Biochemist: The target is a bacterial ATP-binding protein, possibly just one domain of it, and the binder is an antibody Fv.

The target sequence is: MIQIIYGSKGSGKTKKIVELANTLAPNAKGVVVYLDRTNHRMHDLDRNIRLVDAGHYGLKTQQEVLAFVKGMLAANYDIELVFVDGLTRLLDCNISELKDFYDGIDELSNEFGIKFVITASGAKEELPEFIARYVND

The starting design is: VH: QVQLVETGGGLVQPGGSLRLSCEASEITSDPYFETWVRQAPGKGLEWVSLIIPERPPSLSDSLKGRFTVSRDNSKNTMNLEMNSLRAGDTAVYYCARGYLKEPWGMSVWGQGTTVTVSS VL: AIQLTQSPSSLSASVGDRVTITCQATHDLLRMLNWYQQKPGKAPKLLIYDASKLHTGVPSRFSGSGFGTTFTFTISSLQPEDIATYFCHQDFSRSQIFGPGTKVEIK

Folding the sequences together gives this model.
Amino acid sequence: MIQIIYGSKGSGKTKKIVELANTLAPNAKGVVVYLDRTNHRMHDLDRNIRLVDAGHYGLKTQQEVLAFVKGMLAANYDIELVFVDGLTRLLDCNISELKDFYDGIDELSNEFGIKFVITASGAKEELPEFIARYVND
Amino acid sequence: QVQLVETGGGLVQPGGSLRLSCEASEITSDPYFETWVRQAPGKGLEWVSLIIPERPPSLSDSLKGRFTVSRDNSKNTMNLEMNSLRAGDTAVYYCARGYLKEPWGMSVWGQGTTVTVSS
Amino acid sequence: AIQLTQSPSSLSASVGDRVTITCQATHDLLRMLNWYQQKPGKAPKLLIYDASKLHTGVPSRFSGSGFGTTFTFTISSLQPEDIATYFCHQDFSRSQIFGPGTKVEIK
């Protein structure tokens, strides 16, 4: 299952996804991963959350991020939840360019039974159709 | 359509043990989870455990140490081992299945098996 | 831990009435909330998943809405066969938490 926290830059998406991760981590039965562009959130996250600094590993493309996530899930059966923040800034791209990424995440979600919560920046009227089903009204 | 059948319920004394089984009628290639959910007489639904094949099982915190859940894939069967049983464990025990894709939730339920803990 | 409450705990209504049940969560669930019907002596049956989506074969008089911490379940025109207890259920985490249920009866 994929859930997208969608909104304009500065609309509080990072605050929301950090709050969700911290709320759910104590209640999770498996591993909770927070994938971020930097390690800046280290002190804002529950200590049981595995923070992954994508910028540190040099991840720059959709294919690299997707392959990294696949490798992480294949290596650890106990991952339950994956939170993704800062993806559009990491990739320096528009959300409309991310169809292959979201299709790949959907496939991983179904195969591994992993729930994904992902922030995405954009105007309300510019919401791509391919992710609209993952966004809350 | 898959069917789930619970067996192994019965009358047991406090401190006793019991093993419940949930057999599924079909093998599927679709990813799924299976649960045990119990309901005490006149009460609501209480989650007991969840298992996803090839992943660590999950149990309710209040039942850890007394209950364990496992799956025997060769028999297409989920098992619940219940130990140190108490009067408060008296309930109908349902097994249920959900798929790891849309539609979400637990779409398949057994008819339940009754466990009575009484001296 | 995540907790769900439901209101009302019980209700009586006439055939044809609109019935509304509210589920409240202690934690933001986004849309990850489901609704079940349990008739007396029967196993629960999934009606609504993902807050608002109708499960296959469920009559269109049933509906759900909500997001975050507050969710609503509605029967647009109550029928005699709708006598049951209705449960909300969260599946955001592997912990499958249920609300306490709402008993619906016909006047």

Where is the site?

Structural biologist: It spans the target's N-terminal strand, neighbouring strand residues such as Val117, a helix bearing Leu20 and Asn27, the loops around Lys29 and Asp78, and stretches near Phe112 and Arg133. Numbering is sequential along each chain and follows no antibody scheme. All structures and outcomes here are computed predictions, untested by experiment. Each step alters the template, meaning the best design so far.

Biochemist: Does VL Leu30 to Val, in CDR-L1, leave binding intact?

Structural biologist: No, it severely impairs predicted binding. The leucine rests against the target's Gln3, Leu20 and Val117, while the valine variant cannot be placed reliably. Valine is shorter and branches closer to the backbone, so it probably fits that largely hydrophobic patch poorly. The template keeps leucine.

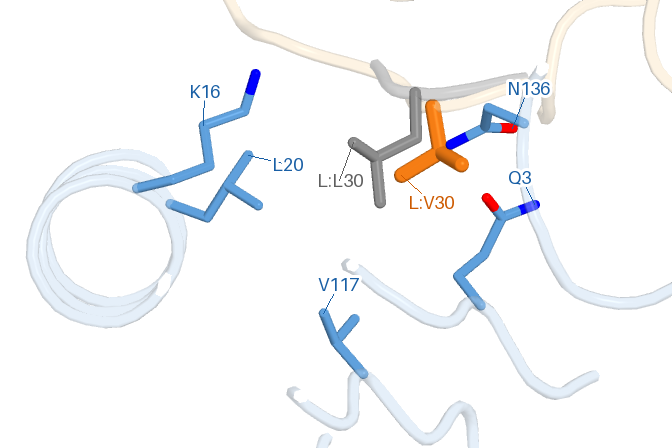
VL Leu30 to Val, overlaid on the template's pose, with the old side chain gray, the new one orange, and target residues including Gln3, Leu20 and Val117 blue. These views use one predicted model apiece and draw its polar contacts as dashes; the text counts only contacts that most of the models share.

Biochemist: Do VH Leu59 to Ala in CDR-H2 and VL Ser95 to Phe in CDR-L3 together loosen the hold on the target?

Structural biologist: Yes, the modelled hold is much reduced, so neither is kept. VL Phe95 lies against target Asn27, which serine only grazes, but VH position 59 loses its backbone hydrogen bond to target Lys29. VH Arg55 also leaves target Phe112, and VL Asp28 loses its salt bridge to target Lys16. Such scattered losses suggest a shifted binder, and either change could be responsible.

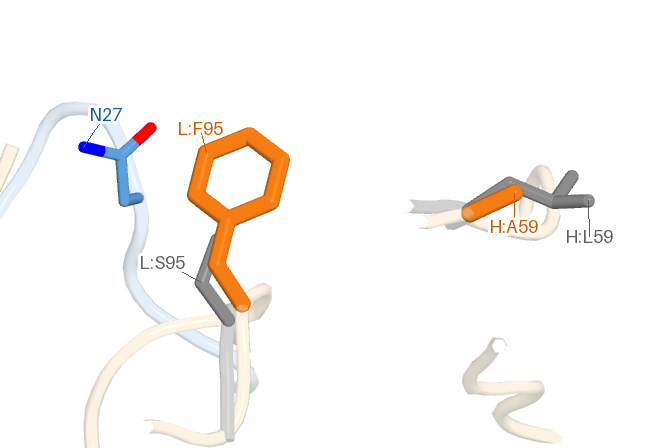
VL Ser95 to Phe and VH Leu59 to Ala, with target Asn27 and the old binder overlaid on the new pose.

Biochemist: Should VL Leu30 to Asp be avoided?

Structural biologist: Yes, predicted binding drops sharply, and no dependable pose emerges. Aspartate would bring a charge to where leucine meets target Leu20 and Val117, and stripping water from a carboxylate there is likely to be costly. The template stands.

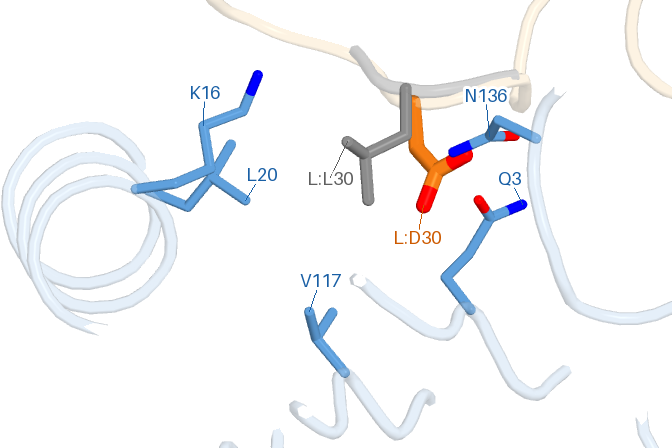
VL Leu30 to Asp, overlaid on the template's pose near target Gln3, Leu20 and Val117.

Biochemist: So if I change VH Glu54 to Tyr, in CDR-H2, does binding go down?

Structural biologist: No, it is predicted to hold steady. Both side chains merely brush target Tyr77, so the aromatic ring apparently gains little over the acid at this edge of the interface. Glutamate stays.

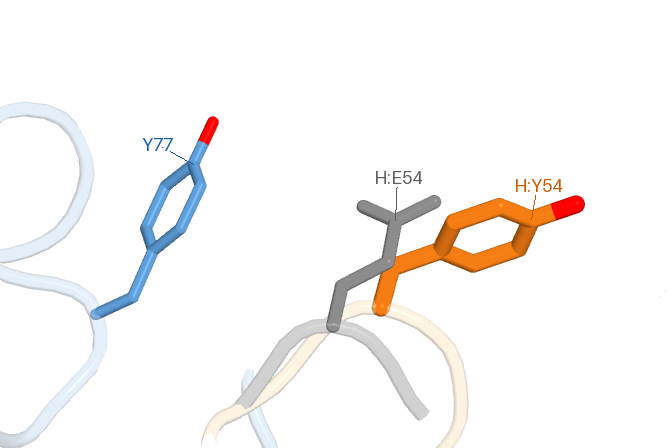
VH Glu54 to Tyr beside target Tyr77.

Biochemist: Does binding survive VL Asp28 to Asn with VL Arg31 to Glu, both in CDR-L1?

Structural biologist: No, it is badly impaired in the prediction, and the pair is dropped. In the template, VL Asp28 pairs with target Lys16, while VL Arg31 hydrogen-bonds to target Asn136 and the backbone of Arg133, Tyr134 and Val135. The variant has no trustworthy pose. Glutamate cannot donate hydrogen bonds as arginine does, and asparagine lacks aspartate's charge, so both may contribute.

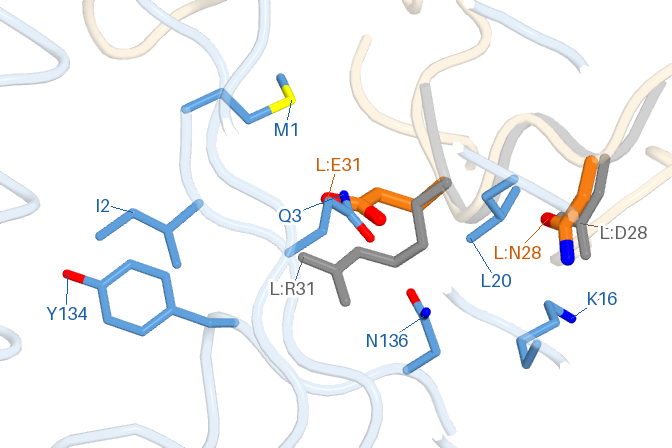
VL Asp28 to Asn and VL Arg31 to Glu, overlaid on the template's pose near target Gln3, Lys16, Tyr134 and Asn136.

Biochemist: Does VL Leu30 to Phe reduce the binder's hold?

Structural biologist: Yes, the expected hold is far weaker, and the binder's placement becomes uncertain. Phenylalanine is hydrophobic too, but its broad, rigid ring may not fit between target Gln3, Leu20 and Val117. Shape seems to matter as well as greasiness, and leucine remains.

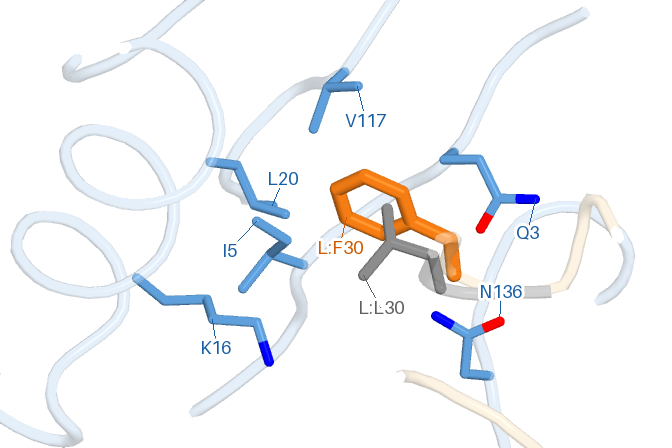
VL Leu30 to Phe, overlaid on the template's pose near target Gln3, Ile5, Leu20 and Val117.

Biochemist: Should I steer clear of VL Leu30 to Arg?

Structural biologist: Yes, computed binding falls steeply, so the template is unchanged. There is no credible pose to inspect, but a long, charged side chain seems ill suited to replace leucine against target Leu20 and Val117. Smaller, bulkier, acidic and basic replacements all fare badly here.

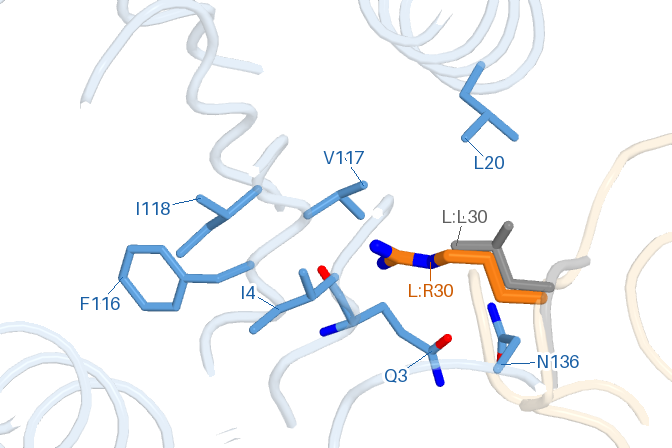
VL Leu30 to Arg, overlaid on the template's pose near target Gln3, Leu20, Phe116 and Val117.

Biochemist: If I introduce VL Arg31 to Gly along with VL Arg94 to Lys in CDR-L3, does binding go down?

Structural biologist: Yes, it is predicted to drop a long way, and neither change is adopted. VL Arg94 forms a salt bridge with target Asp78, hydrogen-bonds to the backbone of Ile79 and lies along Lys29 and Glu80. Lysine retains the charge without arginine's flat array of hydrogen-bond donors, and glycine removes the VL Arg31 side chain entirely. Either loss could explain why the variant finds no convincing pose.

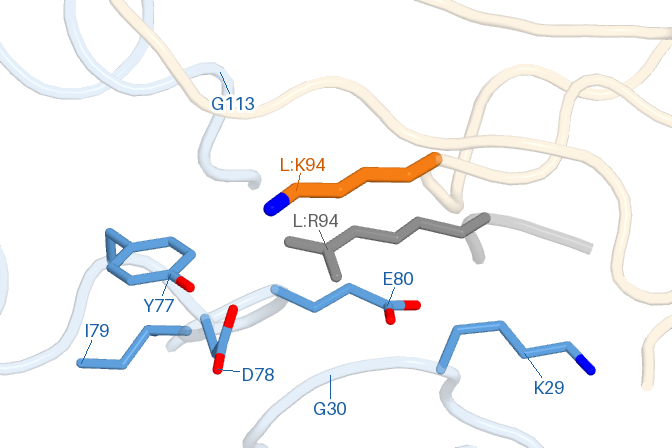
VL Arg94 to Lys among target Lys29, Asp78, Ile79 and Glu80.

Biochemist: Does VH Glu54 to Gly, combined with VL Asp28 to Asn, leave binding intact?

Structural biologist: No, modelled binding suffers greatly, the pose is unresolved, and the template stays. VH Glu54 hardly reaches target Tyr77, so suspicion falls on neutralising VL Asp28 opposite target Lys16. But that change is not isolated here, and glycine could also make CDR-H2 too flexible.

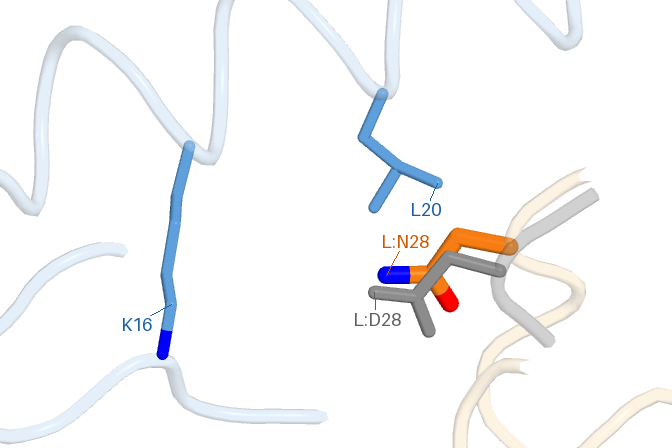
VL Asp28 to Asn beside target Lys16 and Leu20.

Biochemist: Do VH Tyr99 to Asn in CDR-H3 and VL Lys53 to Arg in CDR-L2 weaken the hold?

Structural biologist: No, the predicted hold becomes firmer, and both enter the template. VL Arg53 hydrogen-bonds to the backbone of target Arg133, whereas lysine makes no lasting contact. VH position 99 has no consistent target partner before or after. Elsewhere, VH Arg55 gains packing against target Tyr77, and VH Lys101 against target Asn110. The new hydrogen bond may help, but so may a rearranged CDR-H3.

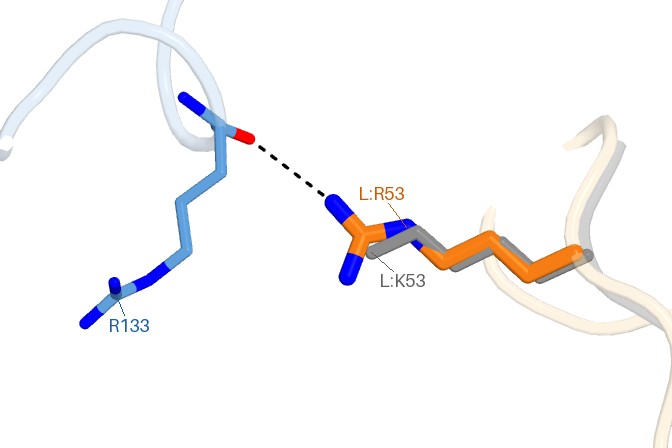
VL Lys53 to Arg beside target Arg133.

Biochemist: Should VH Tyr32 to Phe, in CDR-H1, be avoided?

Structural biologist: Not necessarily; it is computed to be neutral. Neither ring engages the target consistently, which probably explains why the hydroxyl is dispensable. The template retains tyrosine.

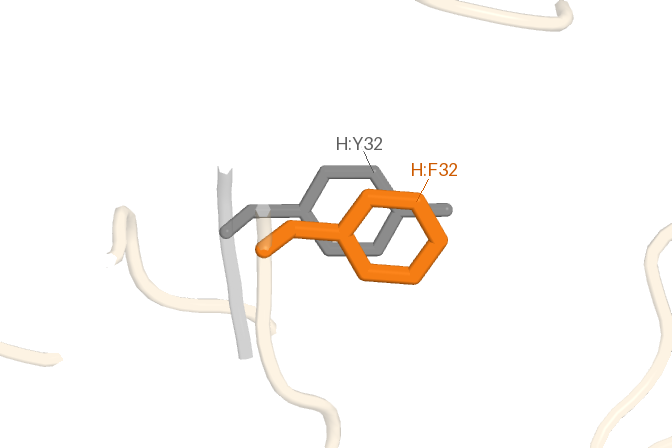
VH Tyr32 to Phe, with no target residue close enough to draw.

Biochemist: If I change VL Asp28 to Tyr, does binding fall?

Structural biologist: Yes, predicted binding drops, so aspartate stays. Tyrosine still touches target Leu20 but gives up the salt bridge to Lys16. VL Arg31 also loses hydrogen bonds to target Gln3 and the Tyr134 backbone, and VH Arg55 leaves target Tyr77. The cost may reflect both the missing charge and a disturbed loop.

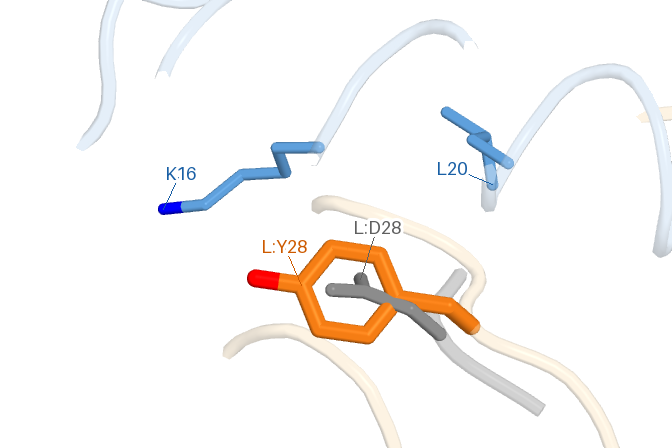
VL Asp28 to Tyr beside target Lys16 and Leu20.

Biochemist: Does VL Ser95 to Arg leave binding intact?

Structural biologist: Yes, it is essentially untouched in the prediction. Serine skims target Asn27 and Lys29, whereas arginine hydrogen-bonds to the Asn27 backbone and leans on Lys29. That also brings positive charges together, perhaps cancelling the gain. The change is not carried forward.

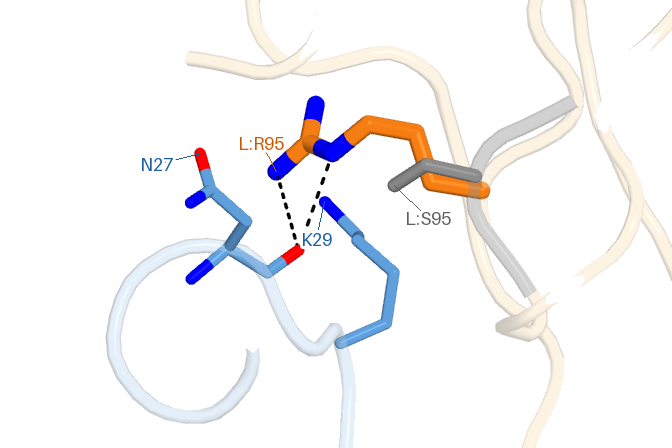
VL Ser95 to Arg beside target Asn27 and Lys29.

Biochemist: Is the hold reduced by VH Arg55 to Leu, in CDR-H2, together with VL Ser95 to Thr?

Structural biologist: Yes, the modelled hold is greatly reduced, with no reliable pose, and both are discarded. VH Arg55 lies against target Tyr77 and Phe112, and aromatic rings can favor a flat, positively charged group. Its loss is the likelier cause, since VL position 95 is peripheral and accepts arginine, but an effect of threonine cannot be excluded.

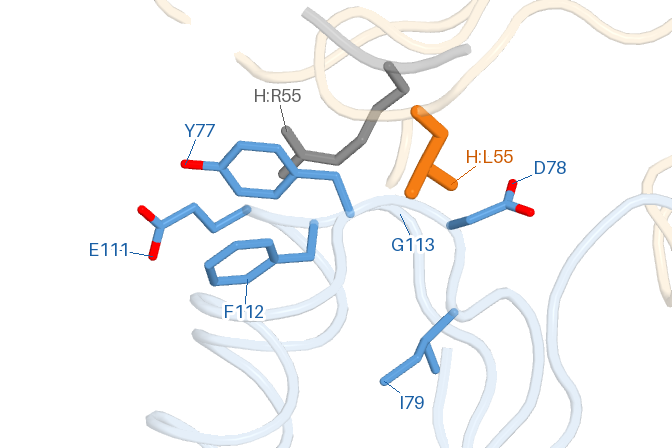
VH Arg55 to Leu, overlaid on the template's pose near target Tyr77, Glu111 and Phe112.

Biochemist: Is VL Met32 to Ser, in CDR-L1, a change to avoid?

Structural biologist: No, it boosts predicted binding and joins the template. Methionine sits against target Met1, Gln3 and Lys115, and serine trades that packing for a hydrogen bond to Gln3. Neighbouring VL Arg31 now bonds to target Gln3 through its backbone instead of its side chain, and loses its bond to the target's Val135 backbone. A small polar residue may let the loop settle better against the N-terminal strand.

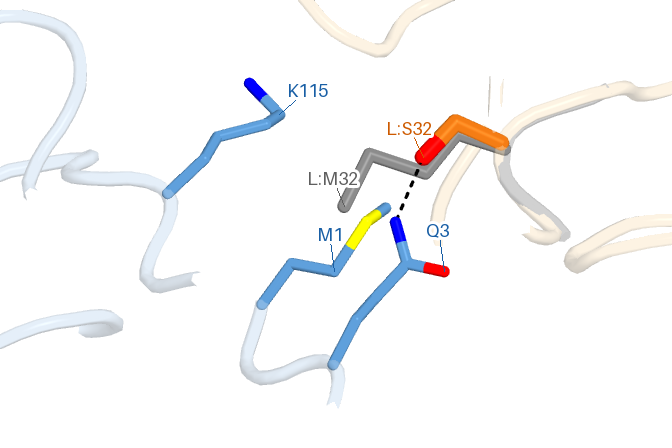
VL Met32 to Ser among target Met1, Gln3 and Lys115.

Biochemist: So if I introduce VL Ser93 to Thr, in CDR-L3, does binding go down?

Structural biologist: No, it is predicted to go up, and the template takes the threonine. Serine scarcely meets target Glu80, while threonine nestles against target Asn27. The added methyl group plausibly fills a little space while preserving the hydroxyl.

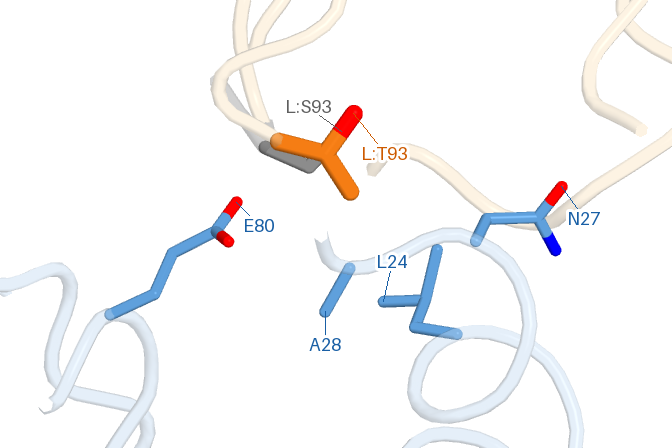
VL Ser93 to Thr among target Leu24, Asn27, Ala28 and Glu80.

Biochemist: Do VL Ser32 to Thr and VL Arg53 to Leu together leave binding intact?

Structural biologist: Yes, computed binding is about the same, so the template stays as it is. VL Thr32 keeps the hydrogen bond to target Gln3 and adds contact with Met1, while VL Leu53 loses the bond to target Arg133. VL Thr93 gains contact with target Ala28, and VH Pro56 leaves target Tyr77. Gains may offset losses, or neither change may matter much.

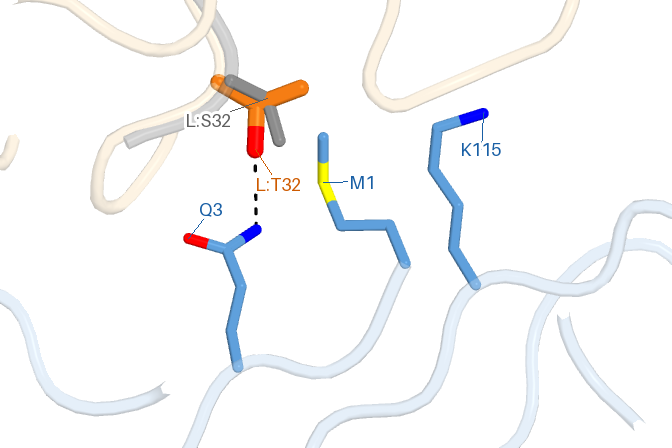
VL Ser32 to Thr among target Met1, Gln3 and Lys115.

Biochemist: Which design comes out best overall?

Structural biologist: The one carrying VH Tyr99 to Asn, VL Met32 to Ser, VL Lys53 to Arg and VL Ser93 to Thr. It is predicted to bind far better than the starting design, with a confidently modelled interface.

Its sequence is: VH: QVQLVETGGGLVQPGGSLRLSCEASEITSDPYFETWVRQAPGKGLEWVSLIIPERPPSLSDSLKGRFTVSRDNSKNTMNLEMNSLRAGDTAVYYCARGNLKEPWGMSVWGQGTTVTVSS VL: AIQLTQSPSSLSASVGDRVTITCQATHDLLRSLNWYQQKPGKAPKLLIYDASRLHTGVPSRFSGSGFGTTFTFTISSLQPEDIATYFCHQDFTRSQIFGPGTKVEIK

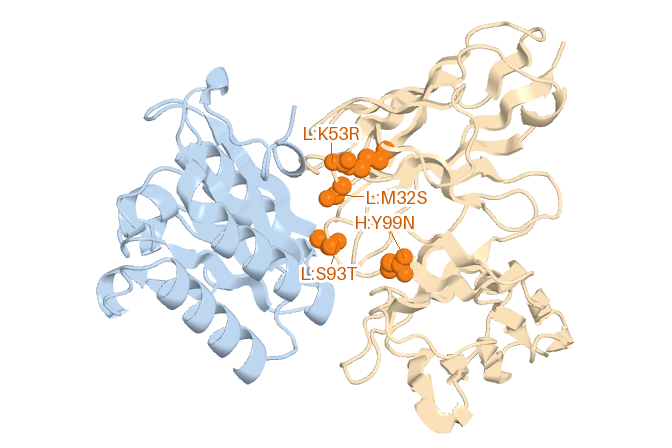
The whole final complex, with the target pale blue, the binder pale orange, and side chains that differ from the start as orange spheres.

Biochemist: What does this target want from a binder?

Structural biologist: The predictions favor an interface built largely on CDR-L1 and CDR-L3. The clearest preference is leucine at VL position 30, against target Leu20 and Val117. VL Phe92 covers adjoining hydrophobic surface, though no step varies it. Beside these, the predictions favor a small hydroxyl-bearing residue at VL position 32 for target Gln3, and threonine at VL position 93 for target Asn27.

Around that core, they favor keeping VL Arg31 and VL Arg94 to hydrogen-bond to the target's backbone, and VH Arg55 against target Phe112, although that evidence comes from paired changes. VH Asn99 and VL Arg53 are likewise supported only as a pair. Aspartate is preferred to tyrosine at VL position 28, but its salt bridge is absent from the final model, so charge may not be the whole reason.

VH positions 32 and 54 and VL position 95 each tolerate a substitution without predicted gain. What the predictions argue against is resizing or charging VL Leu30, replacing VL Asp28, or giving up the arginines at VL positions 31 and 94 and VH position 55.